Interviewer: Which surface of the target does this binder cover?

Designer: An exposed strand edge and the helix beside it, on a DHHA1 domain-containing protein from Streptomyces. No binding measurements stand behind this discussion, and every structure and effect comes from computational prediction.

Interviewer: The target sequence is: ATDVDGTLVVTATTDGDARALALAVRERLPATRPGVVVVGSPAGERATLVAAVNGAARSAGRDASALVKRLLDGRGGGSPELAQGGGIPSDRLPGTLDSVPALLFRA

The 94-residue minibinder starts as: ESSLEALARSLRGSYVRFTLTEVDGDERHTAQFEAFYNSDSGLYAVFVRARFRRRRLSRRFRAALAAVFAALAALFGGEFSEEFFEFFFRRFFR

Predicted starting complex, target first:
Amino acid sequence: ATDVDGTLVVTATTDGDARALALAVRERLPATRPGVVVVGSPAGERATLVAAVNGAARSAGRDASALVKRLLDGRGGGSPELAQGGGIPSDRLPGTLDSVPALLFRA
Amino acid sequence: ESSLEALARSLRGSYVRFTLTEVDGDERHTAQFEAFYNSDSGLYAVFVRARFRRRRLSRRFRAALAAVFAALAALFGGEFSEEFFEFFFRRFFR
Repeated sequence: ATDVDGTLVVTATTDGDARALALAVRERLPATRPGVVVVGSPAGERATLVAAVNGAARSAGRDASALVKRLLDGRGGGSPELAQGGGIPSDRLPGTLDSVPALLFRA
Repeated sequence: ESSLEALARSLRGSYVRFTLTEVDGDERHTAQFEAFYNSDSGLYAVFVRARFRRRRLSRRFRAALAAVFAALAALFGGEFSEEFFEFFFRRFFR
């Protein structure tokens, strides 16, 4: 079988710059495999999410903006390669990030 | 709440919790680890909690883990050395 499998999903929480981390991880993932990165950064009671996908993931039909909107109930946006949104309660961030693999493979 | 989460919350600094998942058909391979870095002292703490369905890691999984460590090094001042990564990888993910 020619594989669509082997997608690499990285989720992370950081107290630093979520966009910078998402970009740094995406840039370093193997270019030949679909890679999806979602980083959350709590700031007090609210958190920001950033999603970044690599070229292989784009070729496989993944869209960072669509992913962020699914995670944030329609909120957020950006490009198909890099998207972000905020407003999520910080205490819900871990559960939101844990849902990413399931969302990717049910869409 | 784990002891690692409590420690990270009580120590303000550069904290990252990663979950790496490789999905291969119906199979999923997941590893979770935390890294805490204090730029003032240069101290690093890396804690690994891993759950594997296979005994052997794929080449893609190893490469993704190296990419995450390289990203940490780039963001946190470059003190995640290649020597530390090789030692860590050989001890936990051979």

How do they meet?

Designer: The binder's first strand pairs with the target's, through backbone hydrogen bonds from binder Y15, R17, T19, T21 and V23. Its second helix lies across the target's strand and neighboring helix.

Interviewer: We open with R60E, in that second helix.

Designer: It outperforms the start in silico and becomes the current lead. Binder R60 lies against target L8 and close to another positive charge, target R33. Glutamate gives up the L8 contact but forms a salt bridge with R33, as binder E22 now does too. Replacing repulsion with attraction probably explains the gain.

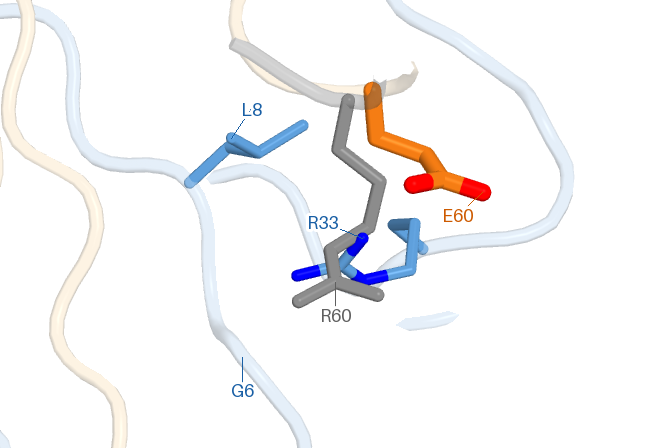
R60E near target G6, L8 and R33, with the old side chain gray, the new one orange and target residues blue. The close-ups each come from a single predicted structure, whose polar contacts are dashed; the text follows the consensus of the predictions, so the two can differ.

Interviewer: What about V68H, further along the helix?

Designer: It is predicted to impair binding severely. Binder V68 rests on target V10, a hydrophobic pairing that a larger, polar ring may disrupt. The variant has no reliable placement on the target, so that is an inference from the old contact.

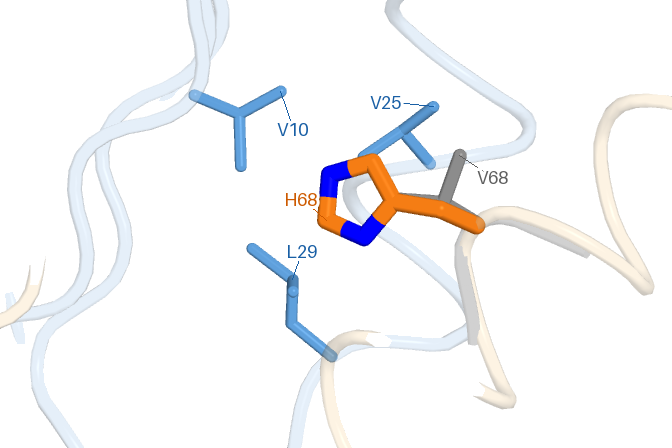
V68H with target V10, V25 and L29.

Interviewer: This round combines E60L, F61H, A70D and A71L.

Designer: The set underperforms in silico. In the current lead, binder E60 pairs with target R33, F61 grazes L8, A70 grazes R28, and A71 nestles against A24 and V25. Losing the salt bridge or crowding the helices could hurt, but the pose is uncertain and no substitution can be singled out.

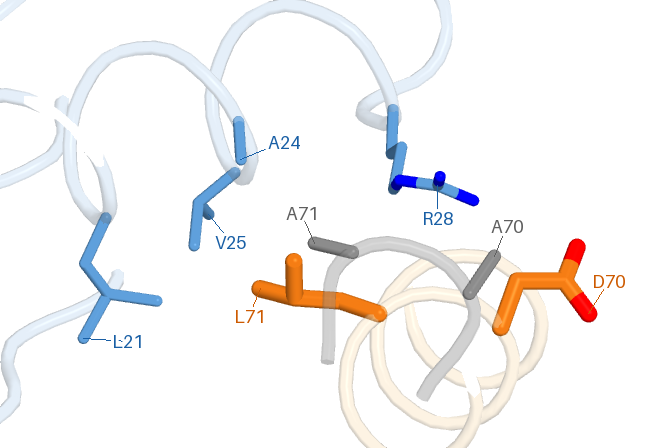
A71L and A70D with target L21, A24, V25 and R28.

Interviewer: And F18Q, on the first strand?

Designer: It underperforms by a wide margin in silico, with no dependable pose. Binder F18 here touches target V10, A12, L21 and V25, all nonpolar. An amide would probably shed water there without finding hydrogen-bond partners.

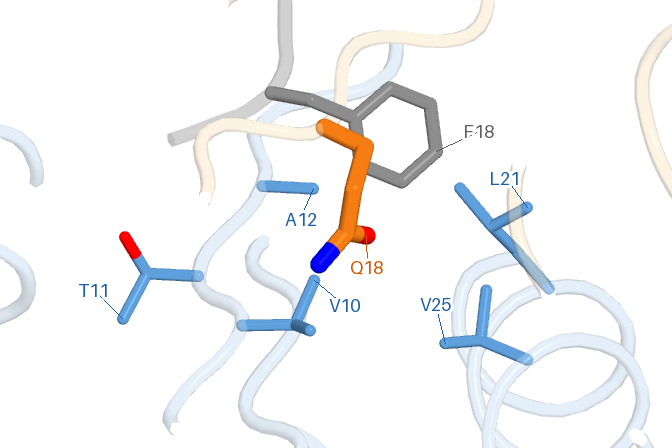
F18Q laid onto the earlier design's pose, with target V10, T11, A12, L21 and V25.

Interviewer: How does A71K fare?

Designer: The prediction is that it badly impairs binding. The methyl group of binder A71 fits against target A24 and V25. With no trustworthy complex to inspect, I can only infer that lysine is too long and too charged for that spot.

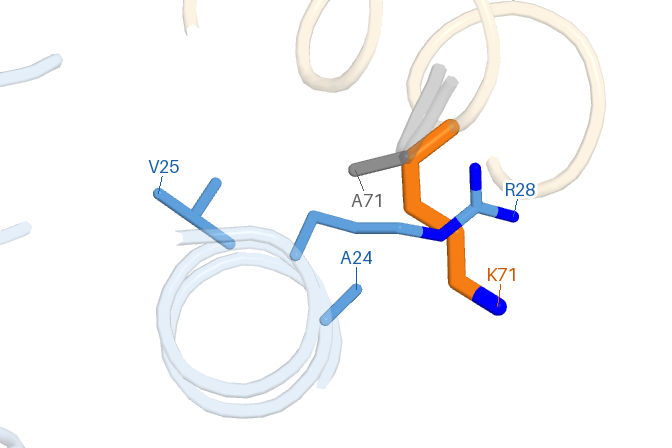
A71K with target A24, V25 and R28.

Interviewer: Then A64E, on the same helix face.

Designer: That underperforms the current lead in silico, and its placement is unresolved. Binder A64 sits on target L8. Although target R33 is nearby, pressing a carboxylate against leucine may cost more than any attraction repays.

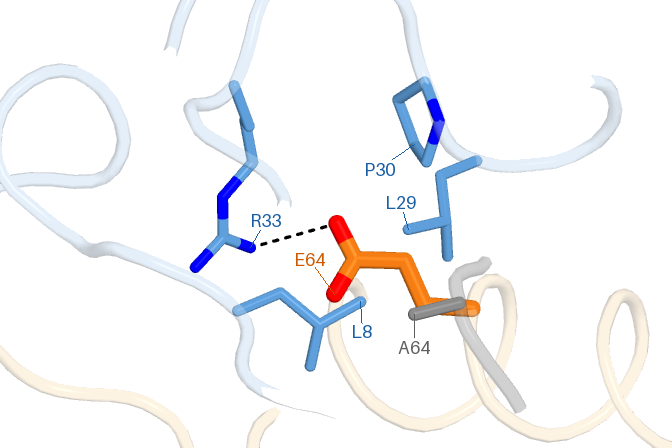
A64E with target L8, L29, P30 and R33.

Interviewer: What does the nonpolar substitution A67I do?

Designer: It is predicted to impair binding greatly. Binder A67 lies against target R28 and L29, and the variant finds no convincing pose. Isoleucine's branched bulk may hold the helices apart, which would make size matter as well as hydrophobicity.

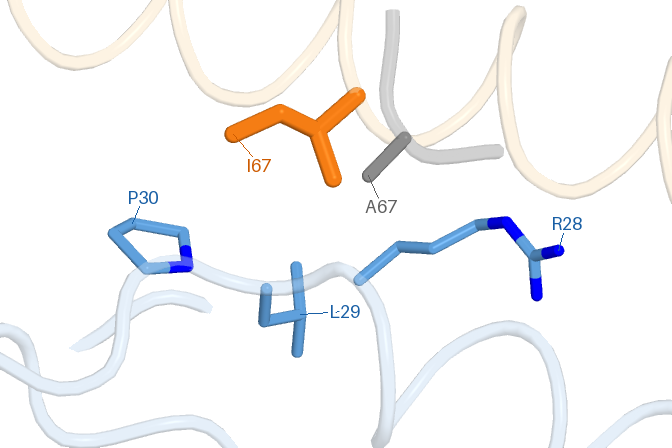
A67I with target R28, L29 and P30.

Interviewer: Q32E and A70E arrive together.

Designer: They are predicted to improve binding, and both enter the current lead. Binder position 32, on the second strand, has no persistent target contact either way, while position 70 only brushes target R28 before and after. Added negative charge might suit the target's arginines, but the contacts don't explain the gain or apportion it. Binder F18 even loses target V10, L21 and V25, keeping A12.

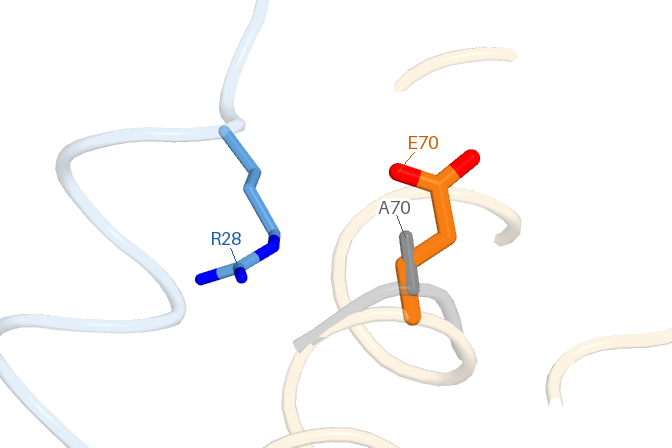
A70E with target R28.

Interviewer: What happens with F18Y?

Designer: It underperforms drastically in silico. Binder F18 rests on target A12, and adding just a hydroxyl leaves the binding mode undefined. As with glutamine, a polar group seems unwelcome here, though the extra length could also matter.

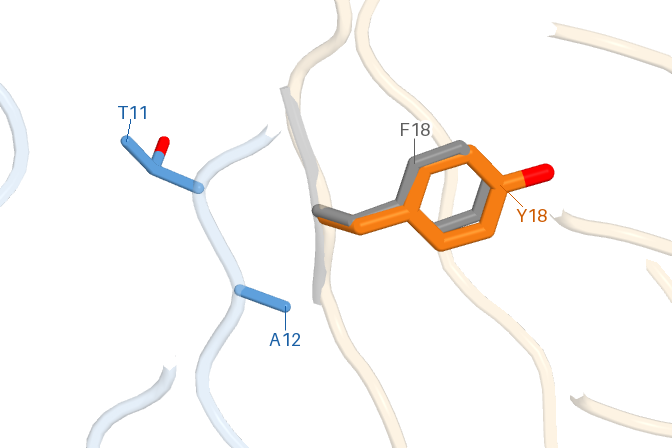
F18Y with target T11 and A12.

Interviewer: Consider L20K with E70R.

Designer: Predicted binding is heavily impaired, and no firm pose emerges. Binder L20, on the first strand, lightly touches target V9 and V10, while E70 skims R28. Lysine could disturb the paired strand and arginine could repel R28, but this round cannot separate the two.

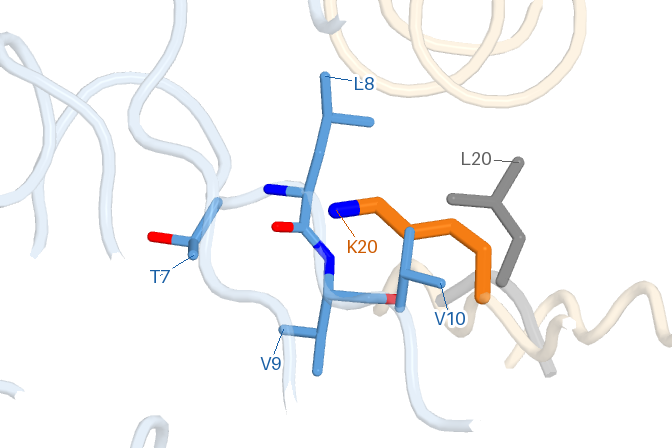
L20K laid onto the earlier design's pose, with target T7, L8, V9 and V10.

Interviewer: And V23A, toward the end of that strand?

Designer: It performs about the same in silico, so the current lead stays. Alanine still touches target F105, and the backbone hydrogen bond moves from target T7 to G6. Backbone pairing may be why a smaller side chain suffices.

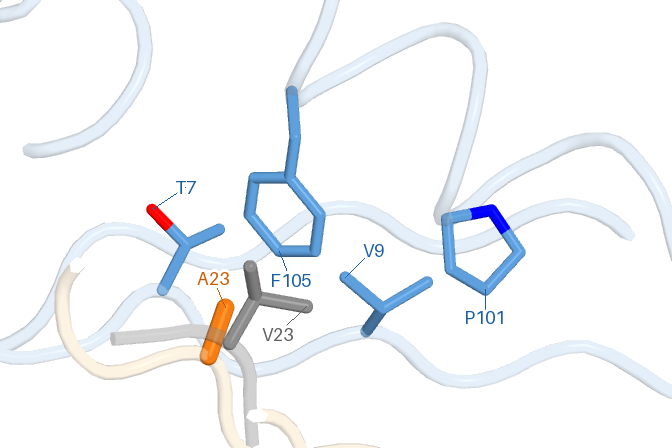
V23A with target T7, V9, P101 and F105.

Interviewer: Now L20K is paired with the loop substitution S58T.

Designer: This pair underperforms sharply in silico. Binder L20's light contact with target V9 and V10, and S58's with R33, give way to an uncertain pose. Lysine is common to both pairs and so is a suspect, but it never appears alone.

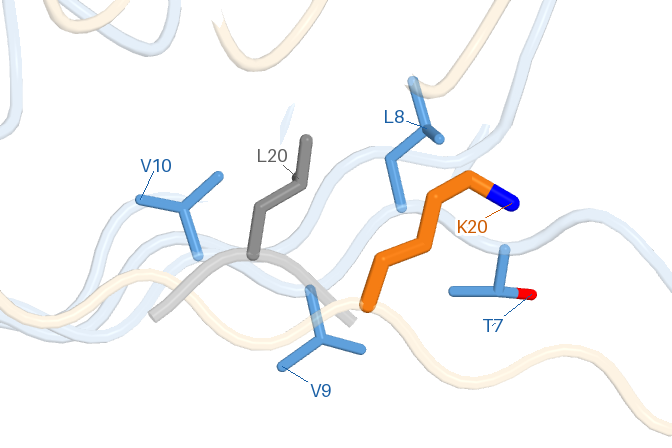
L20K with target T7, L8, V9 and V10.

Interviewer: How about F18V and E70D?

Designer: Predicted binding is essentially unchanged, and neither is kept. Binder V18 retains target A12, D70 still skims R28, and binder V16 gains contact with T14. Set beside glutamine and tyrosine, this suggests that position 18 needs a nonpolar side chain but can do without a ring.

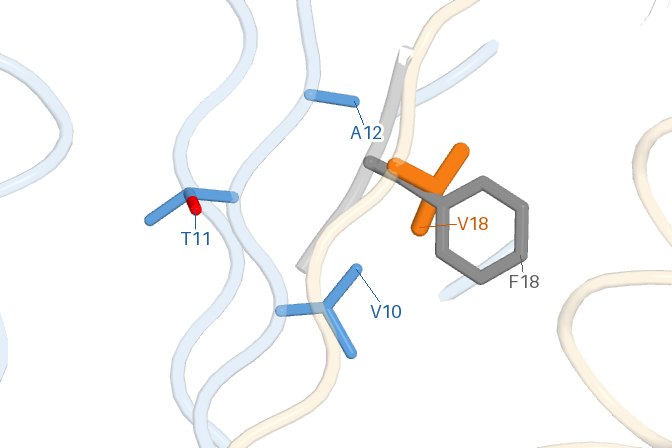
F18V with target V10, T11 and A12.

Interviewer: What of G13N, early in the first strand?

Designer: It comes out level with the current lead in silico and is not retained. Glycine and asparagine alike make only glancing contact with target D15, so the position appears peripheral.

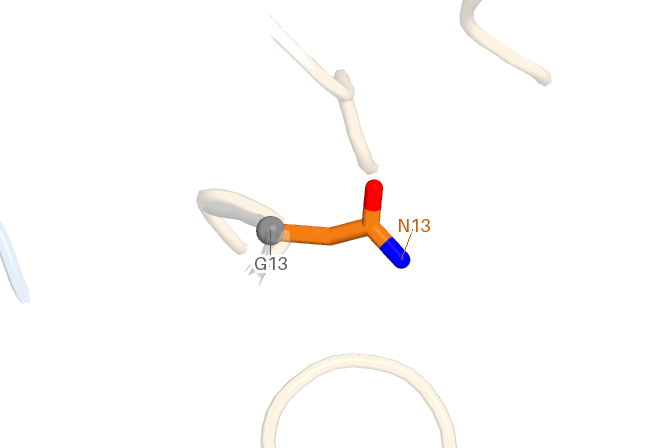
G13N, with no target residue close enough to be drawn.

Interviewer: Further along that strand comes T21R.

Designer: It is predicted to improve binding and joins the current lead. Like threonine, binder R21 hydrogen-bonds through its backbone to target V9 and lies against P101. It also reaches target D98 to form a salt bridge, the likely source of the advantage.

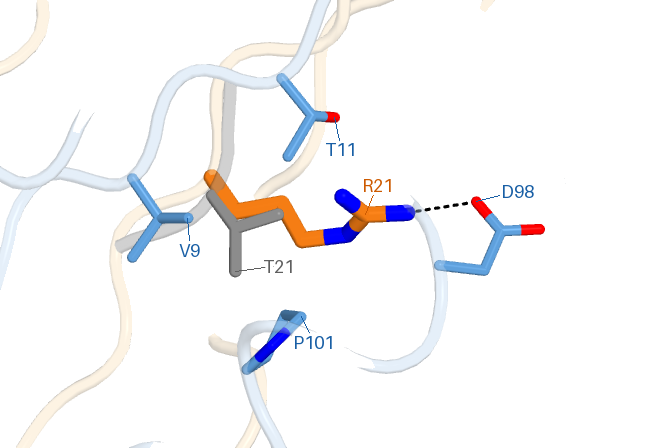
T21R with target V9, T11, D98 and P101.

Interviewer: This round brings F18Y, E22D, E70V and L75H.

Designer: Together they underperform enormously in silico, without a credible pose. In the current lead, binder F18 touches target A12, E22 meets L8 and pairs with R33, E70 skims R28, and L75 covers A20, L21 and A24. F18Y is already damaging alone, so we learn little about the others.

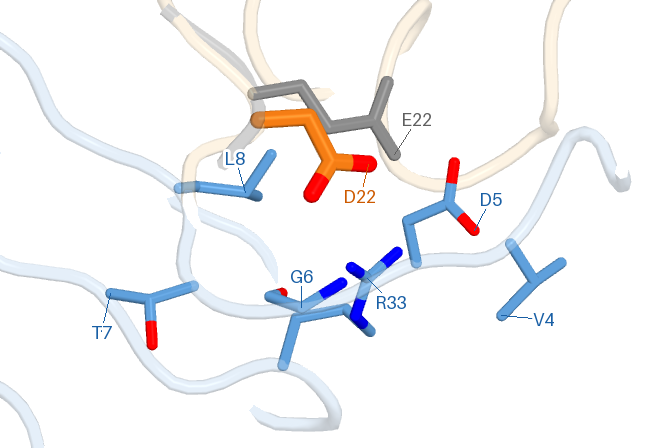
E22D with target V4, D5, G6, T7, L8 and R33.

Interviewer: What does S58L do by itself?

Designer: It is predicted to impair binding dramatically. Binder S58 only grazes target R33, and leucine makes no lasting contact. Yet binder E60 loses target P30, A64 loses L8, and V68 loses V10. The loop may help position the second helix, an indirect role that could also matter for S58T.

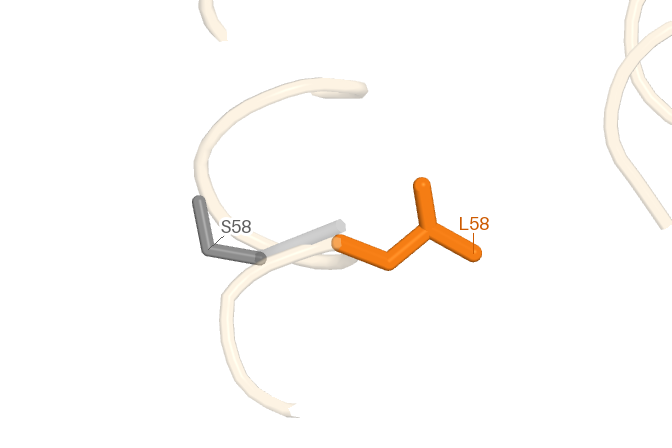
S58L, with the old binder laid onto the new pose and no target residue close enough to be drawn.

Interviewer: And E22Q, V23I, E27D and A63S together?

Designer: They outperform the current lead in silico and are all kept. Binder Q22 gives up the salt bridge with target R33, keeps L8, and both touches G6 and hydrogen-bonds to its backbone. Binder I23 keeps target F105 and pairs with the backbones of G6 and T7. Position 27 still has no regular contact, and position 63 still just brushes target P30.

Meanwhile, binder V16 gains target T14 but loses L21, and binder D24 comes near the like-charged target D5. Better pairing at the strand's end may outweigh those costs, though no single substitution can take the credit.

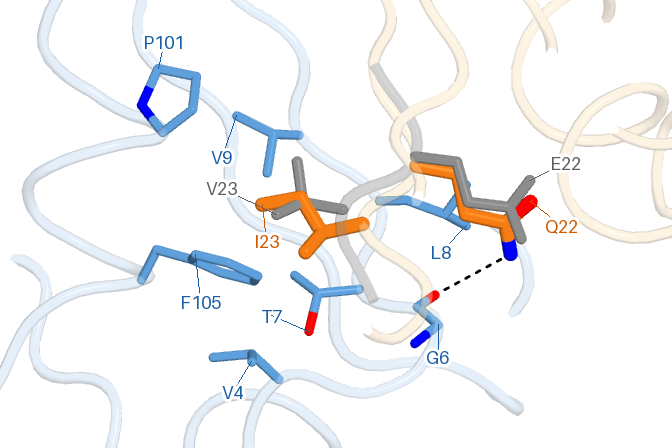
V23I and E22Q with target V4, G6, T7, L8, V9, P101 and F105.

Interviewer: Which design is best overall?

Designer: That one, which far outperforms the start in silico and has a confidently predicted interface. It carries T21R, E22Q, V23I, E27D, Q32E, R60E, A63S and A70E.

Its sequence is: ESSLEALARSLRGSYVRFTLRQIDGDDRHTAEFEAFYNSDSGLYAVFVRARFRRRRLSREFRSALAAVFEALAALFGGEFSEEFFEFFFRRFFR

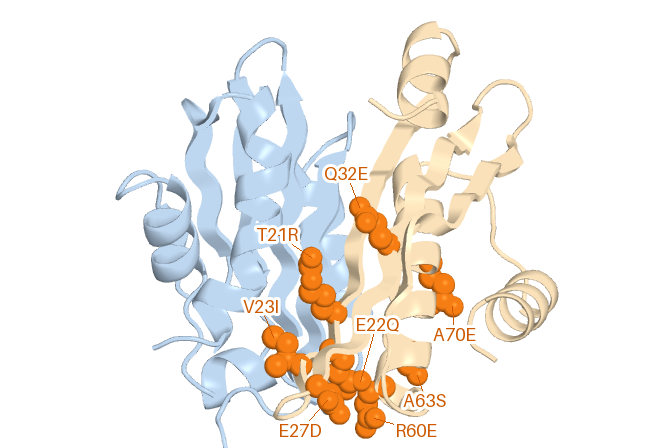
The whole final complex, with the target pale blue, the binder pale orange and side chains that differ from the start as orange spheres.

Interviewer: So what does this target want from a binder?

Designer: The predictions favor a strand paired along the target's edge from G6 to D15, through binder positions 15, 17, 19, 21 and 23. Position 18 suits phenylalanine or valine, and position 23 accepts nonpolar side chains of several sizes against target F105. Arginine is favored at 21, although its salt bridge with target D98 does not persist in the final model.

On the helix, they favor glutamate at binder position 60 facing target R33, small side chains at 64, 67 and 71, and valine at 68. Binder L75 completes that face against target A20 and L21. They disfavor polar groups at 18 and 68, bulk or charge in place of those three alanines, and leucine in place of loop S58. Lysine at 20 is also doubtful, though the evidence comes only from paired substitutions.